Sequence variants of a minibinder against heart fatty acid-binding protein

The target was heart fatty acid-binding protein: MVDAFLGTWKLVDSKNFDDYMKSLGVGFATRQVASMTKPTTIIEKNGDILTLKTHSTFKNTEISFKLGVEFDETTADDRKVKSIVTLDGGKLVHLQKWDGQETTLVRELIDGKLILTLTHGTAVCTRTYEKEA

The starting design was a 92-residue minibinder: SGRFEKIFIQFIKLLKELLKEDAEVRLDIAKAILKAGFESDPNDPDDFDPIIIALARSLKSILGSKLFKKMKKLVIEMAKAQGVYELLKLIP

Folding the sequences together gives this model.
């Protein structure tokens, strides 16, 4: 059930985010700026359309999608990807594909916290969010 | 870690100090750095020219700040570390 993911979530911990960004080819200066931010993620639903917003000090992104339906996405680091989001085993699984590459963004709820796991190649990043209200 | 990178990290630390009372300036400078990152040559890991240009131009936003002189000095040092002395003319 996707309803448990809905709400406003604040970043409270991040591990290996620099490695993940480096694996995607994000430049040195950009990685320093990104690492100093603590974004807020907002997940909303209207019918079968989910909206995922990420708000930070310097950049906001927003995607809207139906589960299981592929869509075009321009990522915060300016990759043009094909994305699909599914609910699999209670996890919200976001797959991005571009140029023969792929990365996964997996969100799961553990002890009332939202755990985002980012995987690209050998890089594995874990970002922990807490519900704001 | 290279000489430019060390100086840049010092600039970021001062940017955090600057922003206690002026979040809009921090946002503008951070956005300028991000935009300049898109302009850097992805095949040249030492192409910091767009970053230095963005930082030099951003100094105008902090002319009245207590940190202006310190941050200006770091931008000058970054330009010198990269050997791009012509960019010094952009610094207020």
């Amino acid at each position: 059930m996707v309803d448990a993911f809905l709400g406003t979530w604040k970043l409270v911990d991040s591990k290996n985010f620099d490695d993940y960004m480096k694996s995607l080819g994000v430049g040195f200066a950009t990685r320093q700026v990104a690492s100093m931010t603590k974004p807020t993620t907002i997940i909303e639903k209207n019918g079968d359309i989910l909206t995922l917003k990420t708000h930070s000090t310097f950049k906001n992104t927003e995607i809207s999608f139906k589960l299981g339906v592929e869509f075009d996405e321009t990522t915060a680091d300016d990759r043009k990807v094909k994305s699909i989001v599914t609910l699999d085993g209670g996890k919200l699984v976001h797959l991005q594909k571009w140029d023969g590459q792929e990365t996964t963004l997996v969100r799961e709820l553990i002890d009332g916290k939202l755990i985002l796991t980012l995987t690209h190649g050998t890089a594995v990043c874990t970002r922990t969010y807490e519900k704001e209200a | 870690s290279g000489r430019f990178e060390k100086i840049f990290i010092q600039f970021i630390k001062l940017l955090k100090e600057l922003l206690k009372e002026d979040a809009e300036v921090r946002l503008d400078i951070a956005k300028a750095i991000l935009k300049a990152g898109f302009e850097s040559d992805p095949n040249d890991p030492d192409d910091f020219d767009p970053i230095i240009i963005a930082l030099a131009r951003s100094l105008k936003s902090i002319l009245g700040s207590k940190l202006f002189k310190k941050m200006k000095k770091l931008v000058i040092e970054m330009a010198k570390a990269q050997g791009v002395y012509e960019l010094l003319k952009l610094i207020p």

All structures here were computed rather than measured, so every effect on binding is a prediction.

The first mutant, E5→V + G37→S, ranked far lower than the starting design. In the binder, E5 on helix 1 had rested against target F28, while G37 on helix 2 had grazed target T30. The mutant could not be placed reliably on the target, and neither mutation could be singled out as the cause.

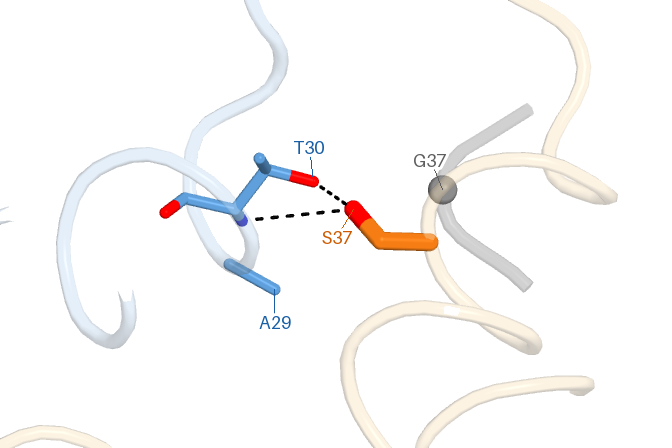
G37→S near target A29 and T30, with the old side chain in gray, the new one in orange and target residues in blue. In every panel, a dashed line is a polar contact in that particular model; some don't hold up in repeat predictions, and the text doesn't count them.

E5→Y alone also ranked far lower than the parent sequence, which was still the starting design. Tyrosine might have been expected to stack on target F28, but no dependable complex emerged. Perhaps that ring was better served by the slim, flexible stem of glutamate.

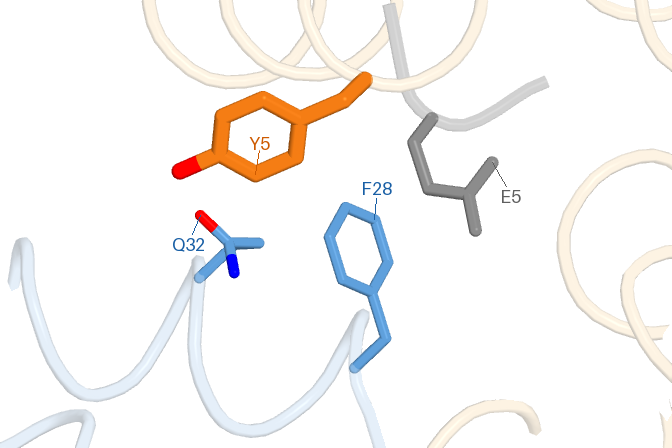
E5→Y beside target F28 and Q32.

With F8→V + I12→V + L27→Y, the ranking fell steeply. On helix 1, F8 had nestled against target F28, A29 and Q32, and I12 had brushed target V33 and M36; on helix 2, L27 had met target T57. The valines may have left too little hydrophobic bulk, though the uncertain binding mode and the accompanying tyrosine kept that tentative.

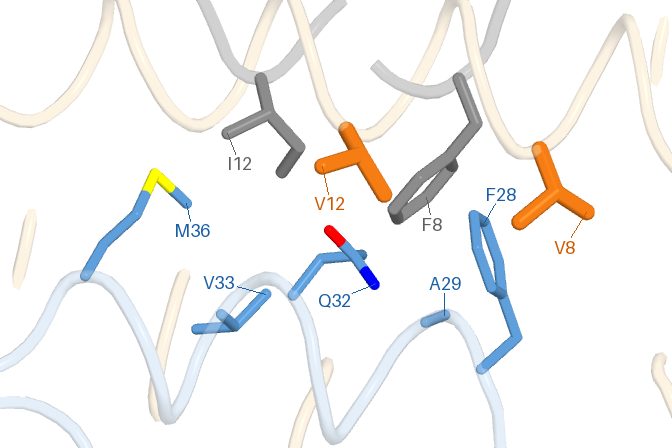
F8→V and I12→V with target F28, A29, Q32, V33 and M36.

E5→F + I12→L ranked far below the parent sequence and gave no trustworthy arrangement. It again put a ring where glutamate had met target F28, which recalled E5→Y. Any effect of shifting the side-chain branch at position 12, near target V33 and M36, could not be separated out.

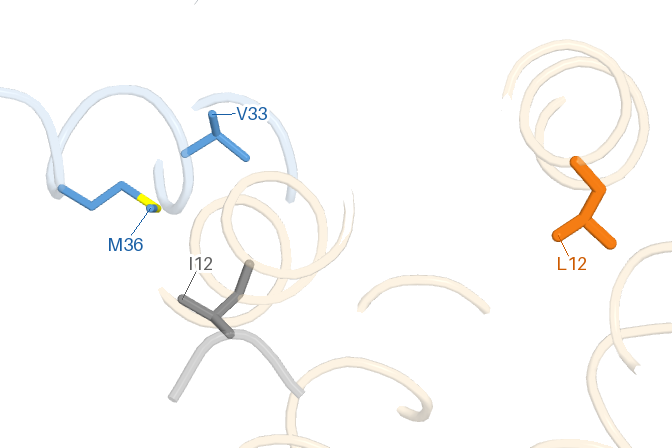
I12→L near target V33 and M36, with the mutant laid onto the parent's pose.

The single mutation L27→S ranked much lower. Leucine had leaned on target T57, and with serine the docking became uncertain. A small polar hydroxyl was plausibly a poor substitute for nonpolar surface against this target loop.

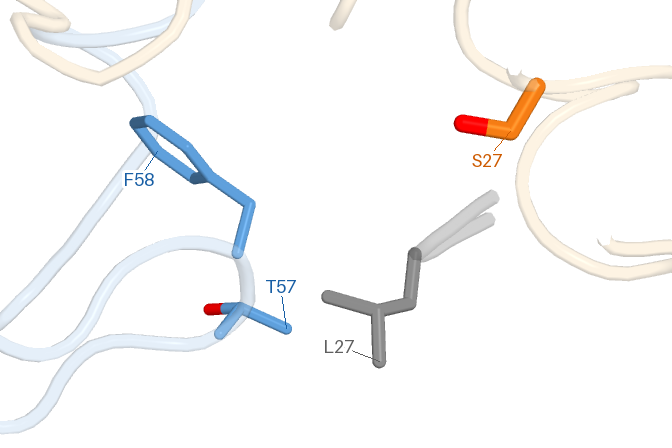
L27→S by target T57 and F58, superimposed on the parent's pose.

F8→E + F38→R likewise landed far lower, without a credible complex. F38, on helix 2, had made no lasting contact with the target. The likelier culprit was the carboxylate replacing the ring that lay against target F28, A29 and Q32, since burying an unpaired charge is costly.

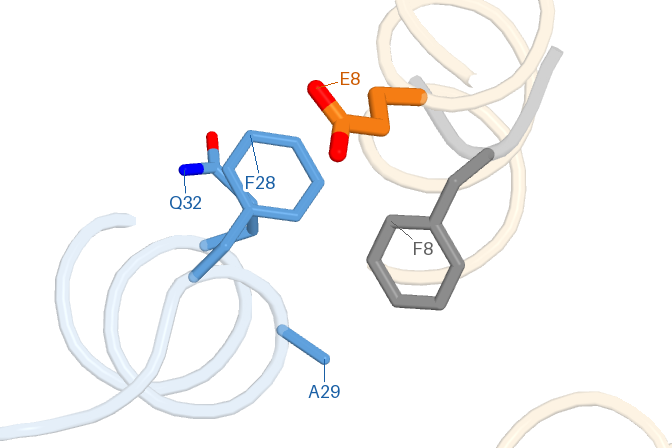
F8→E with target F28, A29 and Q32, overlaid on the parent's pose.

L27→A + K31→R + F38→K, all on helix 2, ranked higher and became the parent sequence. Alanine kept the contact with target T57, so a large side chain was unnecessary at position 27 in this setting. Positions 31 and 38 had previously lacked steady partners. Now R31 hydrogen-bonded to the backbone of target T57 and lay against target F58, while K38 formed a salt bridge with target D78, despite the like charge of target K59 nearby. These polar contacts probably helped, though no mutation was tested alone.

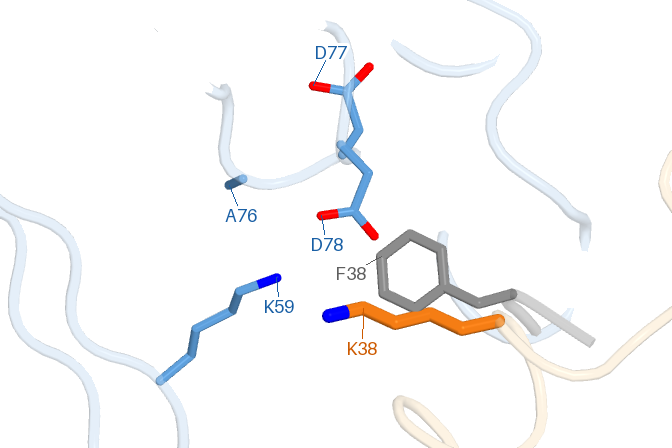
F38→K among target K59, A76, D77 and D78.

Against this new parent, E5→F + F8→I + K38→R ranked far lower, and its position on the target was unresolved. Arginine could in principle still have paired with target D78, so suspicion fell more on the two helix 1 mutations, both of which reshaped the surface facing target F28.

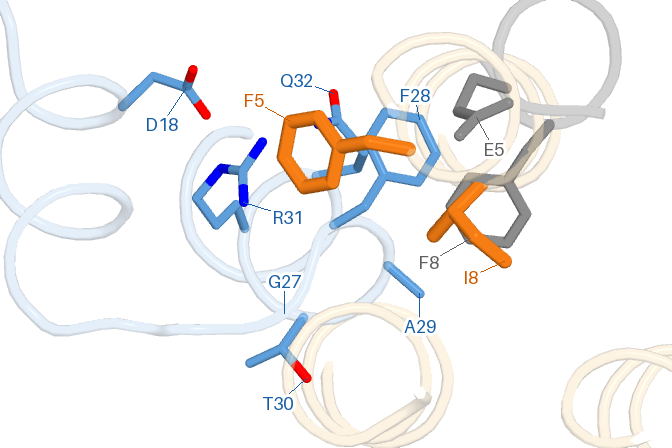
F8→I and E5→F laid onto the parent's pose, with target D18, G27, F28, A29, T30, R31 and Q32.

K16→M dropped the design far down the ranking. The lysine, on helix 1, had lain alongside target M36. Methionine removed the charge but should have offered similar packing, so the contacts did not explain why no convincing complex was predicted.

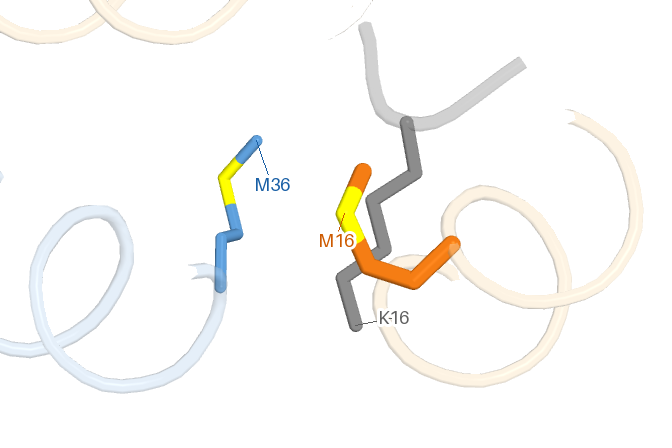
K16→M next to target M36.

I33→M + G37→Y + I51→K ranked much lower too, with no settled binding mode. I33 on helix 2 had covered target A29 and V33, I51 on helix 3 had also met A29, and G37 had skimmed target T30. A bulky ring and a charge around this snug patch may have disrupted the fit, as might the more flexible methionine.

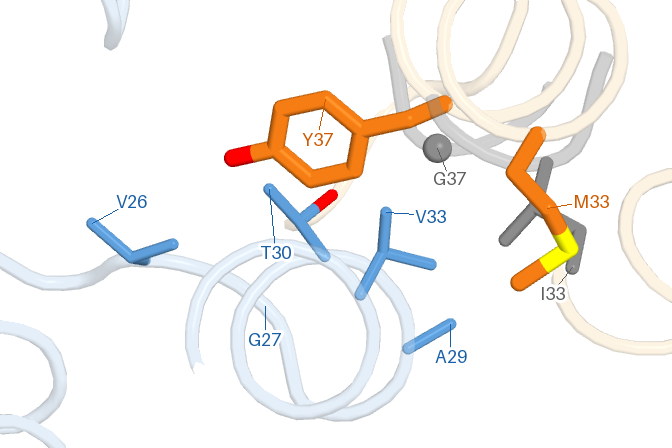
I33→M and G37→Y superimposed on the parent's pose, near target V26, G27, A29, T30 and V33.

For F8→R + I9→M + A27→T, the result was a far lower rank. Binder F8 and its helix 1 neighbor I9 had both pressed on target F28, and A27 on target T57. The new contacts could not be trusted, but a charge at position 8 was again a reasonable suspect.

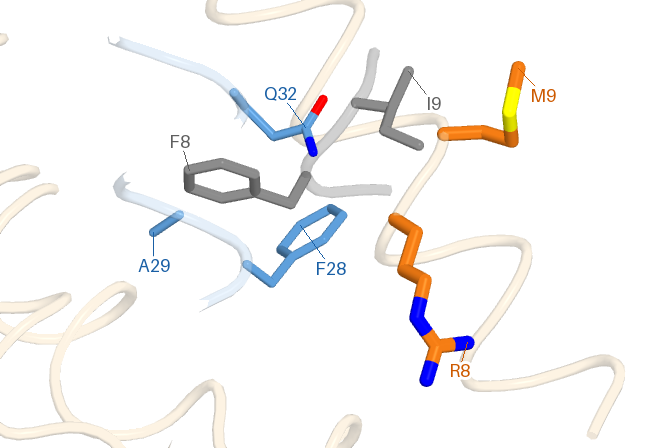
F8→R and I9→M facing target F28, A29 and Q32.

L34→V ranked higher and was carried forward. Valine on helix 2 touched the same target residues as leucine had, T30, V33 and F58, while elsewhere binder K16 lost its contact with target M36. The shorter side chain may have fitted more comfortably between the target's helix and loop, but the contacts alone did not account for the gain.

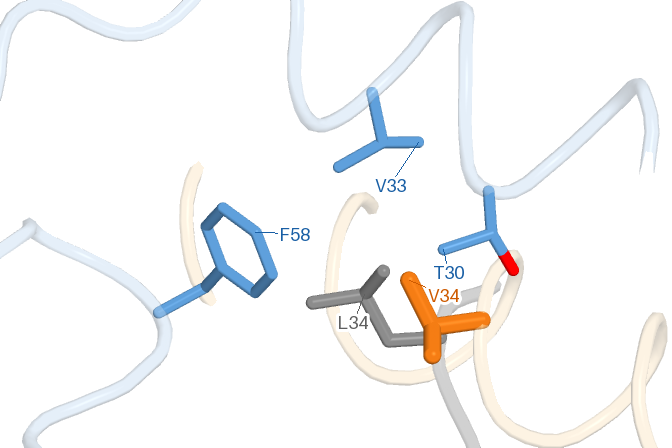
L34→V amid target T30, V33 and F58.

L15→F ranked lower than the updated parent sequence. Both side chains reached from helix 1 to target M36, so the larger ring gained no new partner and may simply have been harder to accommodate.

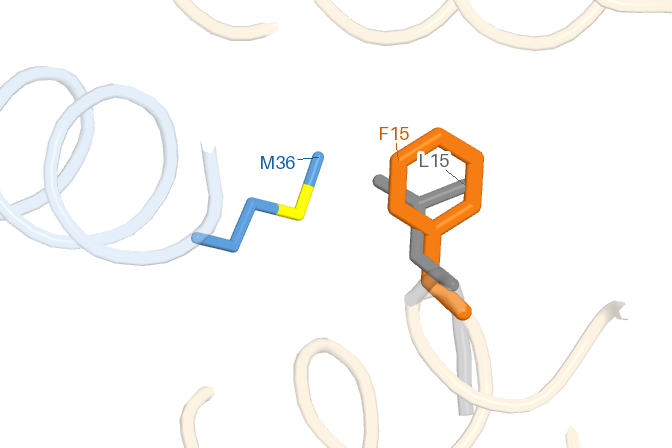
L15→F beside target M36.

E5→F + I9→G + R31→Y came out far lower and could not be docked with confidence. It altered two binder residues that met target F28, one of them to glycine, which tends to destabilize helices. It also removed the arginine that had bonded to the backbone of target T57 and rested on F58. Any of these could have contributed.

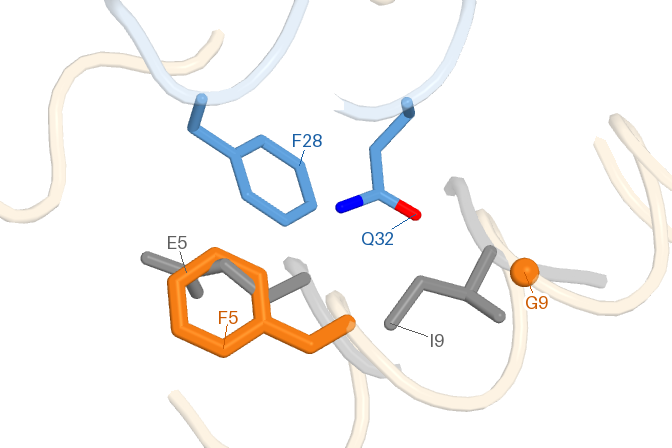
E5→F and I9→G near target F28 and Q32.

G37→D ranked far higher and joined the parent sequence. Glycine had made no persistent target contact in the parent. Aspartate reached from helix 2 to target G27 and A29, and hydrogen-bonded to the backbone of target A29 and T30 and to the T30 side chain. Those residues lay at the start of a target helix, where exposed amide groups and the helix dipole favor a carboxylate. The aspartate thus appeared to cap that helix, a likely reason for the large gain in predicted binding.

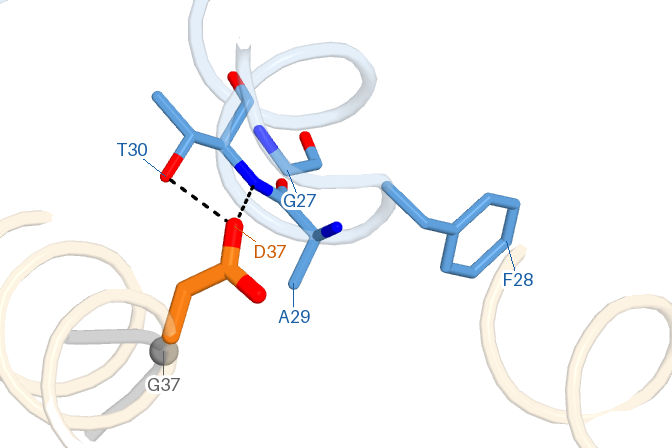
G37→D with target G27, F28, A29 and T30.

F8→A + D37→N ranked far below that parent, leaving no reliable complex. Alanine removed the ring that had met target F28, A29 and Q32, while asparagine kept roughly the shape of aspartate without its charge. Both the packing and the cap may have suffered, in unknown proportions.

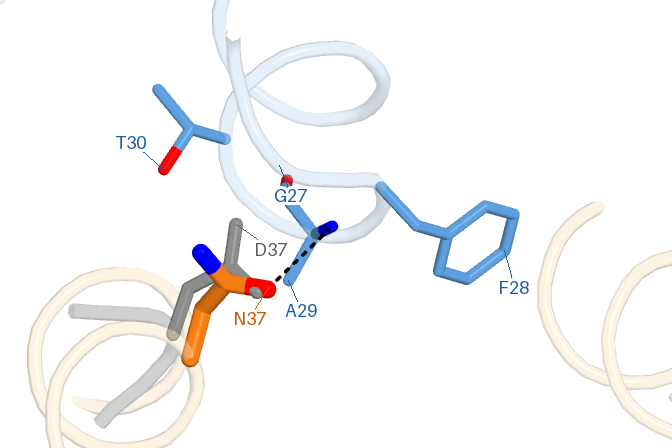
D37→N with target G27, F28, A29 and T30.

R26→A + I51→V ranked higher, and both mutations were kept. On helix 2, R26 had only glanced off target M36, and alanine had no steady contact. On helix 3, valine preserved the packing on target A29. Elsewhere, binder F48 gained a contact with target F28, and binder V34 lost one with target F58. This suggested a small resettling of the interface, attributable to neither mutation in particular.

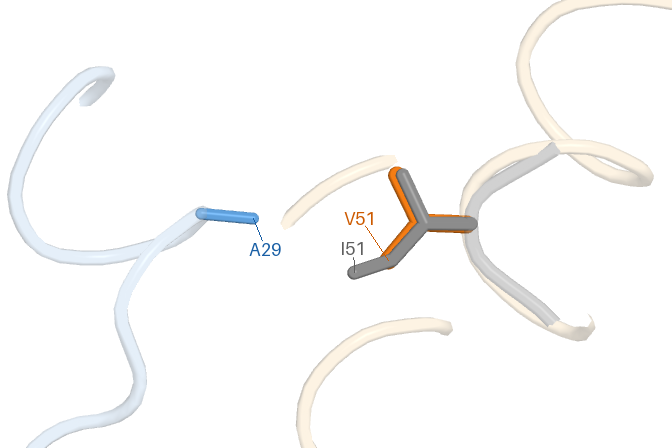
I51→V against target A29.

That mutant was the best overall, ranking far higher than the start, with a confidently predicted interface. It carried R26→A + L27→A + K31→R + L34→V + G37→D + F38→K + I51→V.

Its sequence was: SGRFEKIFIQFIKLLKELLKEDAEVAADIARAIVKADKESDPNDPDDFDPVIIALARSLKSILGSKLFKKMKKLVIEMAKAQGVYELLKLIP

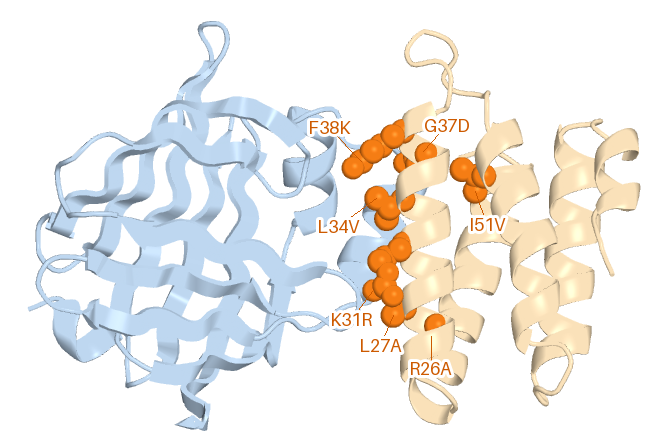
The whole final complex, with the target in pale blue, the binder in pale orange and side chains that differ from the start as orange spheres.

Taken together, the predictions favored a largely hydrophobic binder face against the target helix running from F28 to M36. Binder E5, F8, I9 and F48 surrounded target F28, while binder I12, L15 and K16 met target M36. Compact aliphatic side chains at binder I33, V34 and V51 covered target A29, T30 and V33. Against the target's T57 and F58 loop, the favored design set L19 and two small residues, A27 and A30.

The predictions also favored well-placed polar groups on the binder. Aspartate at 37 had the clearest support. Arginine at 31, which in the final model bonded to the backbone of target F58, and lysine at 38, paired with target D78, were supported only as part of a combination. Single mutants argued against tyrosine at 5, phenylalanine at 15, methionine at 16 and serine at 27. Replacing F8 also looked best avoided: every mutant that did so ranked far lower, although each carried other mutations as well.